# A nanobody against a bacterial DUF5615 domain-containing protein

The surface this nanobody covers combines a stretch of β-strand near the target's C-terminus, the loops at either end of it, and two helical patches. The binder's CDR3 runs along the strand, while framework residues rest on one of the helical patches. Every structure and outcome here reflects how a prediction model sees the interface, and none comes from an experiment.

Target sequence: MRILLDEDIPIRFRLHFQKEVNVETVEYRGWKGLKNGALLYAAQEHFDVLVTMDNNIPDQQPLQRFKLSVVILRAPSKRLEDLLKLMPELESILSGLQVGQAVRIYPPE

Starting nanobody: DVQLVESGGGLVQPGGSLRLSCAASGDTSRIILTGWYRQAPGKQRELVATITSGGSKNYADSVKGRFTISRDNAKNTVYLQMNSLRPEDTAVYYCNAEARLSRNVNKLYWGQGTLVTVSS

Folding the sequences together gives this model.
């Protein structure tokens, strides 16, 4: 499974995956600044999942036409410690994601 | 999983009315929000109206007073009544639902779209 972290995700988030997965960042790929449609078109040929904090992607993009899944992290901030609270749920759903699927993950209560 | 099927689109004259239907099937008890979106040629998809499982409704400013969203729980169907239609309302209308997958995770579903054309 090939995972792309959007530019709004702290780079160090990549280092905290417990499962054996291939994780890259938009910055490493040189795609920083691409608009959502352009990012999705570029990513779908190289990745299976986009992880992002941009809540609007599934509303604005016809994800069923793309060859990847999108996971939206609904963390209270962009701080690493807040995003890491969502990592257990993120990793638990990875194996069940379907192509073109969009999923929102919320903080544990 | 949830499946959504839109219907009720068609050709109508300015000032006319249409009623769109979004029939939901599958795990429909998990749906917390249903909405209508539209996309005109060359434009970004935009929100039209939403209704929560609790019955709270929201409308885009461009349709307030002309469109009404409603739900028939017995039929698992959400409606969009569109009155006083204008050529600017011409678009493909999409039904969307957000449904609970687990305690902290929601899944998003889209219908196939139904075309509404408002033209003389």
């Amino acid at each position: 499974m090939r995972i792309l972290l959007d530019e709004d995700i702290p780079i160090r988030f990549r280092l905290h995956f417990q499962k054996e997965v291939n994780v890259e960042t938009v910055e490493y790929r040189g795609w920083k600044g691409l608009k959502n449609g352009a990012l999705l078109y570029a990513a779908q040929e190289h990745f299976d999942v986009l992880v992002t904090m941009d809540n609007n992607i599934p509303d604005q993009q016809p994800l069923q036409r793309f060859k990847l899944s999108v996971v939206i992290l609904r963390a209270p901030s962009k701080r690493l410690e807040d995003l890491l609270k969502l990592m257990p749920e993120l990793e638990s759903i990875l194996s069940g994601l379907q192509v073109g699927q969009a999923v929102r993950i919320y903080p544990p209560e | 999983d949830v499946q959504l099927v839109e219907s009720g689109g068609g050709l109508v004259q300015p000032g006319g009315s249409l009623r769109l239907s979004c029939a939901a099937s599958g795990d429909t008890s998990r749906i917390i929000l249903t909405g209508w979106y539209r996309q005109a040629p060359g434009k970004q998809r935009e929100l039209v109206a939403t209704i929560t499982s609790g019955g709270s409704k929201n409308y885009a400013d461009s349709v307030k007073g002309r469109f009404t969203i409603s739900r028939d729980n017995a039929k698992n169907t959400v409606y969009l009544q569109m009155n006083s239609l204008r050529p600017e309302d011409t678009a493909v209308y999409y039904c969307n639902a957000e449904a609970r997958l687990s305690r902290n995770v929601n899944k998003l579903y889209w219908g196939q779209g139904t075309l509404v054309t408002v033209s003389s």

Numbering is sequential along each chain and follows no antibody scheme. All mutations are in the binder. Each variant is built on and compared with the template, the best design so far.

## L108→K

In CDR3, binder L108 packs against target P58, A102 and R104 and shares a backbone hydrogen bond with A102. What happens with lysine in its place?

The mutation is predicted to be strongly deleterious, and the model cannot place the binder reliably. Lysine probably disturbs the nonpolar packing while bringing a positive charge close to target R104.

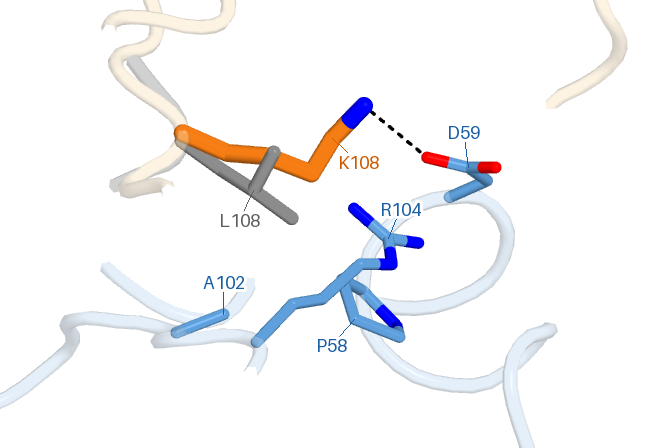
L108→K beside target P58, D59, A102 and R104, with the old side chain gray, the new one orange and the target's residues blue. Dashes in these pictures mark polar contacts in a single prediction; some don't hold up in repeat predictions, and the text doesn't count them.

## T28→I / L108→D

Binder T28, in CDR1, has no lasting target contact, while L108 lies against target P58, A102 and R104. How do isoleucine and aspartate fare together?

Predicted binding is greatly reduced, with no dependable pose. Losing the leucine is the likelier cause, though this pair cannot separate the two mutations.

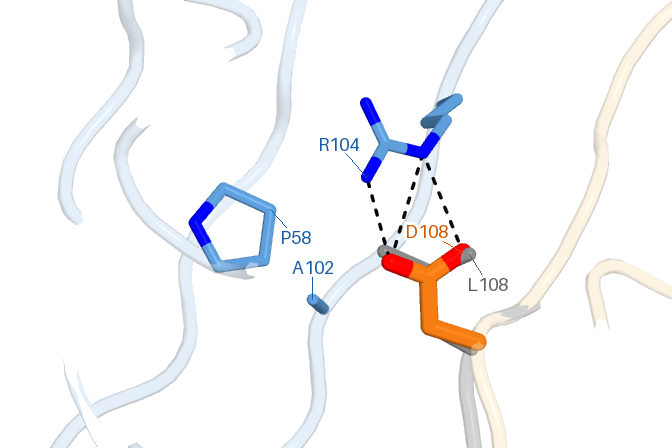
L108→D with target P58, A102 and R104.

## N106→G

Binder N106, in CDR3, pairs its backbone with target R104 and packs on target Y106. What does removing its side chain do?

The modelled interaction gets stronger, and this variant becomes the template. The backbone bond remains, and binder E98 now packs on target Y106, although binder V105 loses touch with target I105. Glycine may leave room for E98 to settle against the ring.

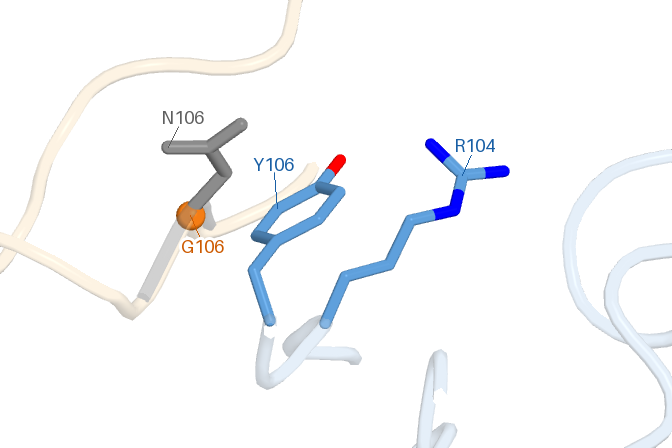
N106→G with target R104 and Y106.

## G106→L / L108→S

Binder G106 bonds to the backbone of target R104, and L108 packs on that arginine and on target P58 and A102. What if the first grows and the second shrinks?

By the model, this variant is far less likely to bind, and its placement is uncertain. Crowding at 106, lost packing at 108, or both could be responsible.

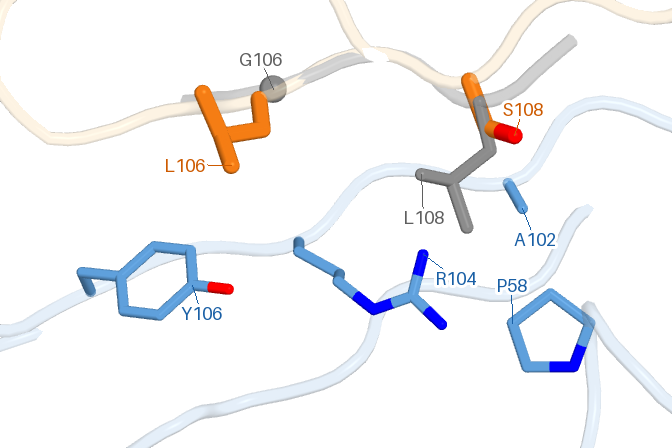
G106→L / L108→S with target P58, A102, R104 and Y106.

## L108→D

What does aspartate alone do in place of binder L108 and its packing on target P58, A102 and R104?

It is predicted to weaken binding sharply. D108 keeps the backbone bond and forms a salt bridge with target R104, but the leucine's packing disappears, as does binder E98's salt bridge to that arginine. The new ion pair seems merely to displace an old one, and added hydrogen bonds from binder R45 and N104 do not compensate.

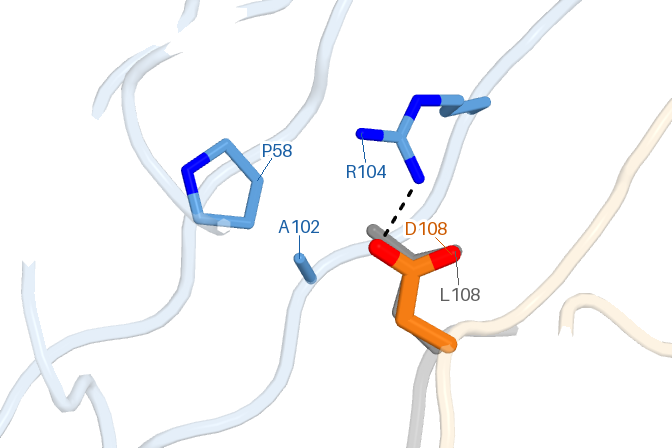
L108→D with target P58, A102 and R104.

## N104→K / V105→L

In CDR3, binder N104 pairs its backbone with target Y106, and V105 packs on target E89 and I93. How are two longer side chains received?

Predicted binding is reduced. K104 keeps the backbone bond and reaches target E89 and P108, while L105 holds I93 but trades E89 for target V103. Either mutation could account for the decline.

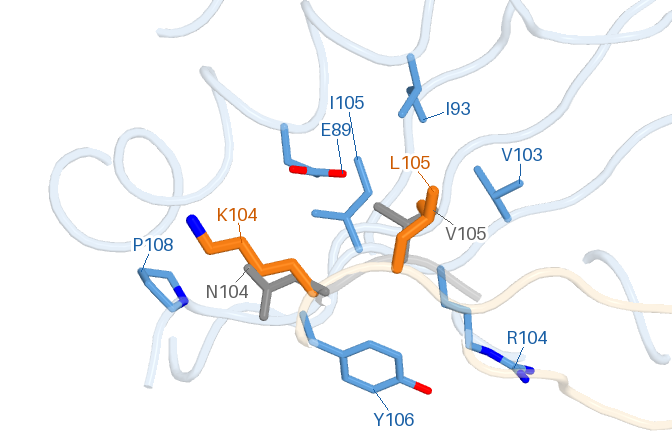
N104→K / V105→L with target E89, I93, V103, Y106 and P108.

## G106→Q

Binder G106 touches target R104 through its backbone alone. What follows from giving it a glutamine side chain?

The modelled interaction gets much weaker. Q106 keeps the backbone bond and packs on target Y106, and binder L108 gains target V103, but binder E98 stops packing on the tyrosine. As with the original asparagine, the side chain appears to compete with E98 for the ring.

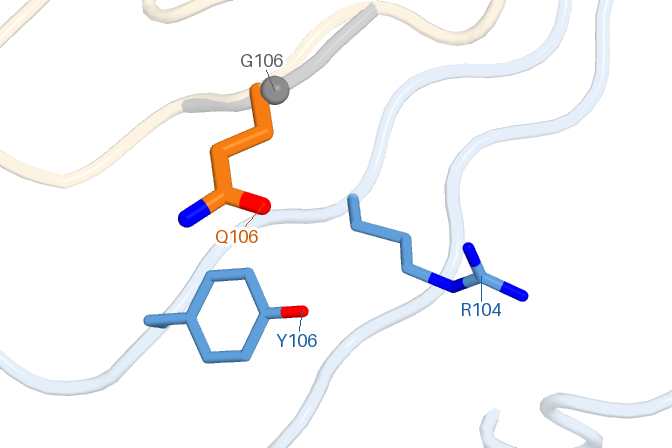
G106→Q with target R104 and Y106.

## G106→Q / K107→T

Next to G106 and its backbone bond to target R104, binder K107 hydrogen-bonds to target Q98 and packs on Q101. What happens when glutamine and threonine replace the pair?

The combination is predicted to be highly deleterious. T107 hydrogen-bonds to target Q101 and the A102 backbone. However, Q106 again takes target Y106, binder E98 loses both its contacts with that residue, and binder L108 leaves target R104. Glutamine alone was already costly, so threonine's share is unclear.

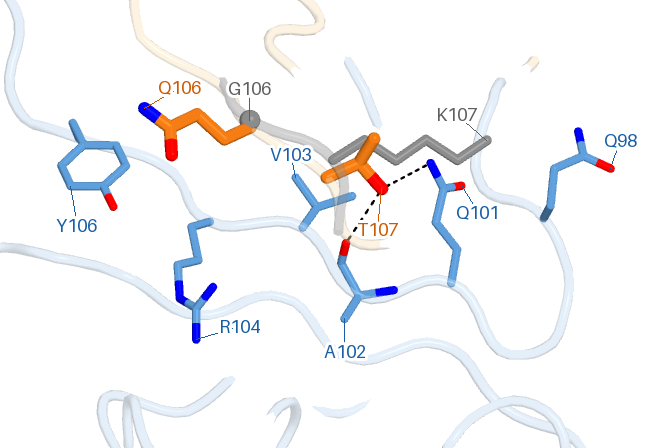
G106→Q / K107→T with target Q98, Q101, A102, R104 and Y106.

## V105→L

Binder V105 sits against target E89 and I93. What is the effect of leucine by itself?

The variant is less likely to bind, by the model. L105 again exchanges E89 for target V103, and binder N104 gains a hydrogen bond to the target P107 backbone. A compact, β-branched side chain may fit better here. This mutation could also explain the decline seen with N104→K / V105→L.

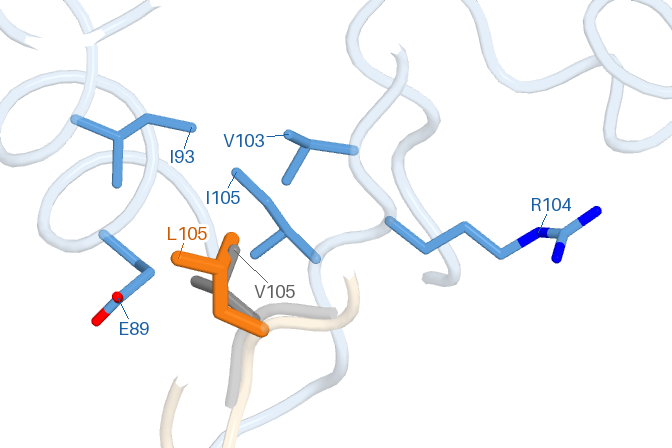
V105→L with target E89, I93 and V103.

## N58→K / N104→L

Binder N58, in CDR2, makes no steady target contact, and N104 offers just its backbone bond to target Y106. What do lysine and leucine bring?

Together they are predicted to strengthen binding, and both enter the template. L104 keeps the bond and adds packing on target E89 and P108, while K58 still has no steady partner. The added packing is a plausible reason, but neither mutation is tested alone.

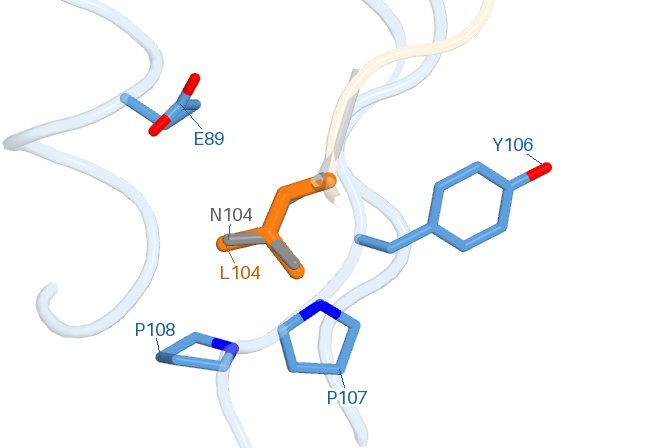
N104→L with target E89, Y106, P107 and P108.

## L104→Y

Binder L104 now packs on target E89 and P108. How does an aromatic ring compare?

Tyrosine is predicted to be deleterious. It touches the same residues and keeps the backbone bond to target Y106, so the contacts leave the result unexplained.

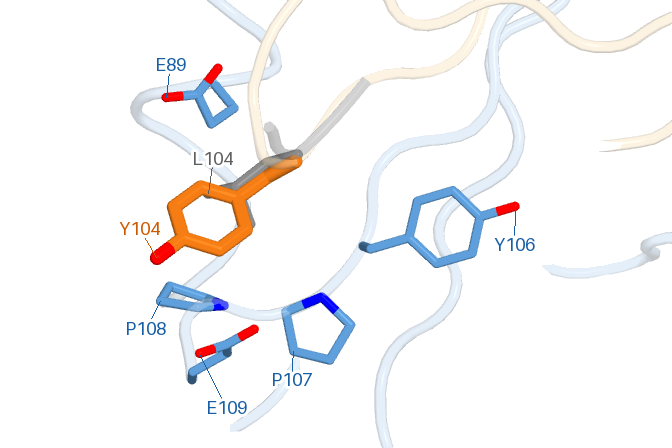
L104→Y with target E89, Y106, P107 and P108.

## K107→R

In this template, binder K107 hydrogen-bonds to target Q98 and packs on Q101 and V103. Does the type of positive side chain matter?

Predicted binding is essentially unchanged, and lysine stays. Arginine keeps the packing without the Q98 bond, suggesting that this bond contributes little.

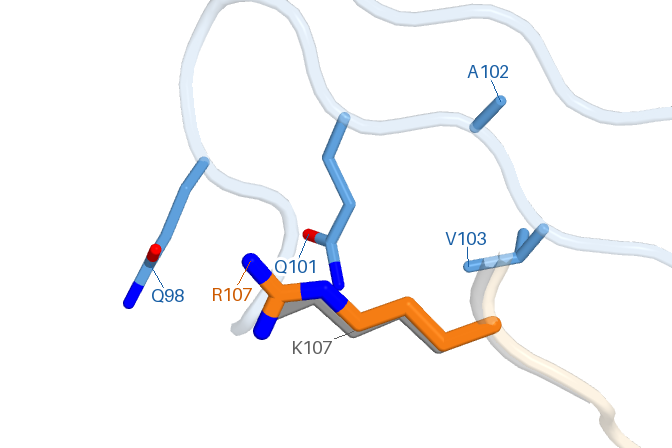
K107→R with target Q98, Q101 and V103.

## V105→I / L108→W

Binder V105 touches target E89, and L108 packs on target P58, A102 and R104. What comes of enlarging both while keeping them hydrophobic?

The pair is predicted to weaken binding severely, and no reliable complex emerges. Tryptophan may be too bulky for the leucine's site, although isoleucine could contribute.

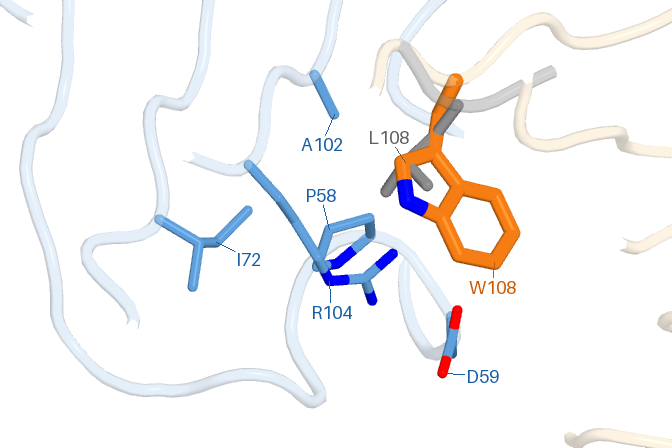
L108→W with target P58, D59, I72, A102 and R104.

## V105→T

Binder V105 packs on target E89. What about threonine, similar in shape but carrying a hydroxyl?

The mutation is predicted to be neutral, so valine is retained. T105 hydrogen-bonds to E89 and packs on target I93 and V103, and binder S102 also bonds to E89. Set beside the leucine result, this suggests that shape matters more here than polarity.

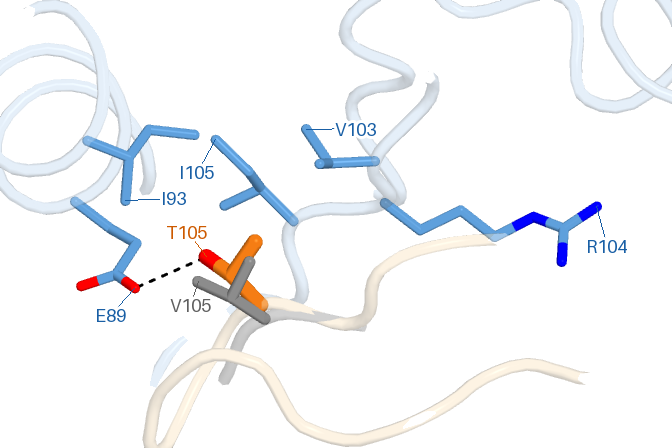
V105→T with target E89, I93 and V103.

## L33→E / K107→V

Binder L33, in CDR1, has no steady partner on the target, whereas K107 contacts target Q98, Q101 and V103. How do glutamate and valine perform?

Predicted binding is improved, and the template takes both. V107 touches only Q101, E33 makes no steady contact, and binder W110 loses its hydrogen bond to the target P58 backbone. The contacts do not explain the gain. Valine's preference for extended backbones might help strand pairing, but the credit belongs to the pair.

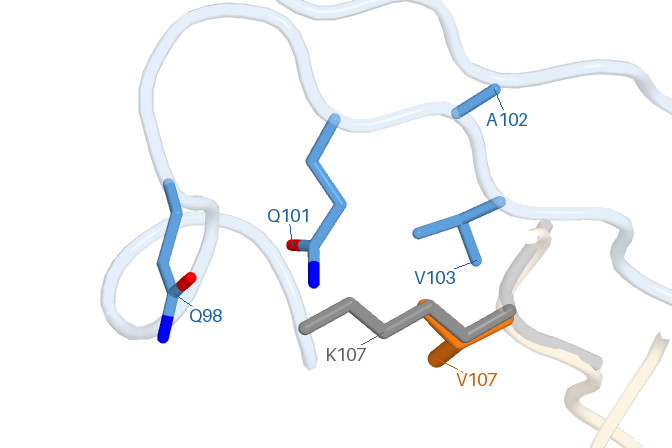
K107→V with target Q98, Q101, A102 and V103.

## K57→L / S102→T

Binder K57, in CDR2, lacks a steady contact, and S102, in CDR3, only grazes target E89. What changes with leucine and threonine?

The modelled interaction stays about as strong, and the template stands. L57 finds no steady partner and T102 hydrogen-bonds to E89. As with V105→T, bonding to this glutamate brings no evident gain.

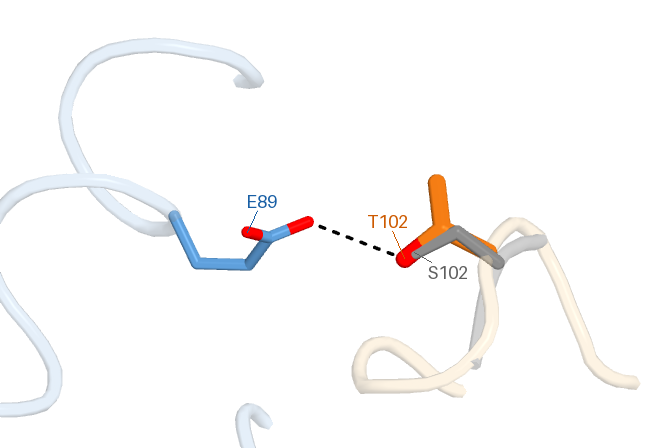
S102→T with target E89.

## L104→Y with E33 and V107 present

Binder L104 still packs on target E89 and P108. How does tyrosine fare in the updated template?

Once more, predicted binding is reduced. Y104 keeps those contacts and adds target P107, and binder W110 regains its bond to target P58. The ring may simply fit less comfortably than leucine, despite touching more.

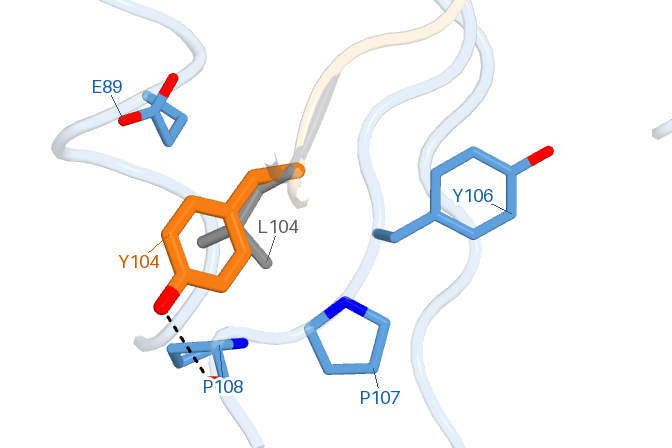
L104→Y with target E89, Y106, P107 and P108.

## E98→R / L104→N

Binder E98, in CDR3, forms a salt bridge with target R104 and both bonds to and packs on target Y106, while L104 covers target E89 and P108. What if the charge is reversed and the asparagine restored?

The model finds this variant much less likely to bind and gives it no trustworthy pose. Repulsion between binder R98 and target R104 is the likelier cause, since earlier templates accommodated asparagine, but the two effects are not separated.

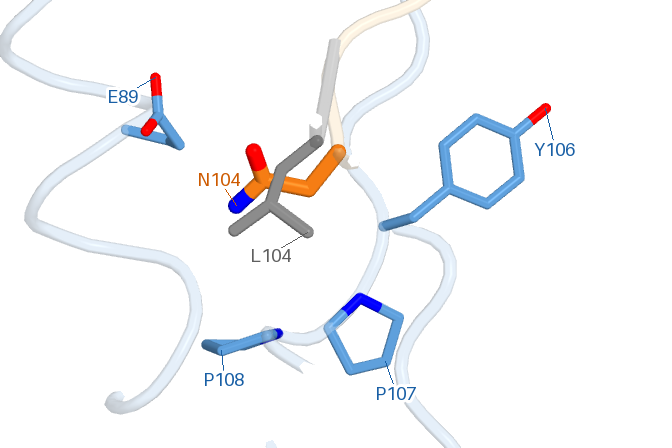
L104→N with target E89, Y106, P107 and P108.

## L104→H / L108→V

Binder L104 rests on target E89 and P108, and binder L108 on target P58, A102 and R104. Where do histidine and valine leave the design?

The modelled interaction gets far weaker. H104 preserves the leucine's contacts and adds a bond to the target P107 backbone, but V108 retains only A102. Valine's shorter reach probably matters, although histidine may share the cost.

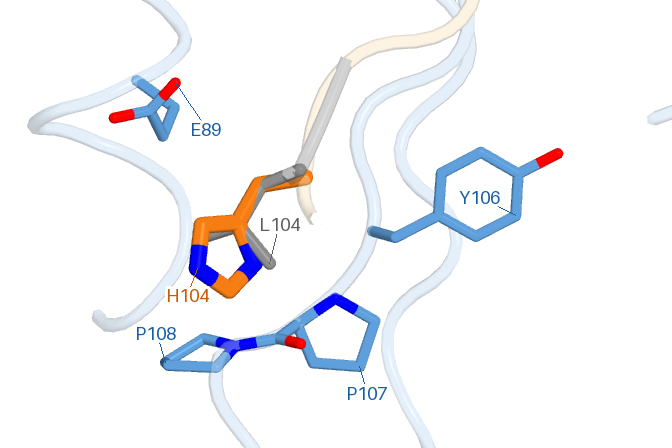
L104→H with target E89, Y106, P107 and P108.

## What this target wants from a binder

The best design carries L33→E / N58→K / N104→L / N106→G / K107→V. It is predicted to bind far better than the starting nanobody, with a confidently modelled interface.

Final nanobody: DVQLVESGGGLVQPGGSLRLSCAASGDTSRIIETGWYRQAPGKQRELVATITSGGSKKYADSVKGRFTISRDNAKNTVYLQMNSLRPEDTAVYYCNAEARLSRLVGVLYWGQGTLVTVSS

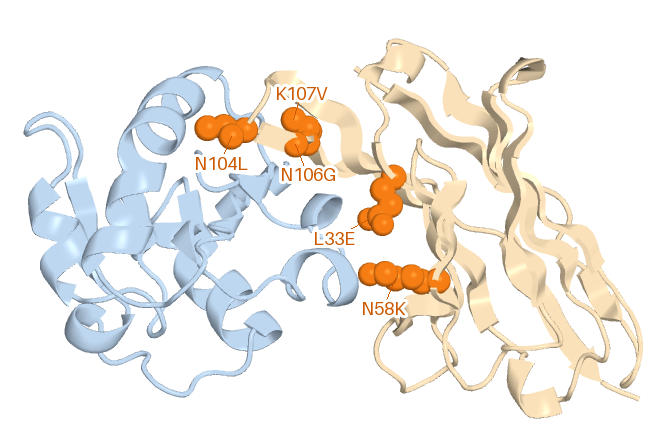
The whole final complex, with the target pale blue, the binder pale orange and the side chains that differ from the start as orange spheres.

The predictions favor a CDR3 that pairs along the target's strand, with backbone bonds from binder 104, 106 and 108 to target Y106, R104 and A102, respectively. Binder Y37, Q44, R45 and W110, none of them varied, support it by packing on target D59 and Q60.

Among side chains, the model favors leucine at binder 108, against target P58, A102 and R104; every variant replacing it fares much worse. It also favors glycine at binder 106, apparently leaving an acidic E98 free to engage target R104 and Y106. At binder 104, leucine is preferred to tyrosine for covering target E89 and P108. Binder 105 suits compact valine or threonine near target E89 and I93. Binder 107 needs no positive charge, at least when valine comes with E33.

The predictions argue against charge at binder 108, long side chains at 106, leucine at 105 and probably a positive charge at 98. They also give little reason to add hydrogen bonds or salt bridges at the expense of existing packing.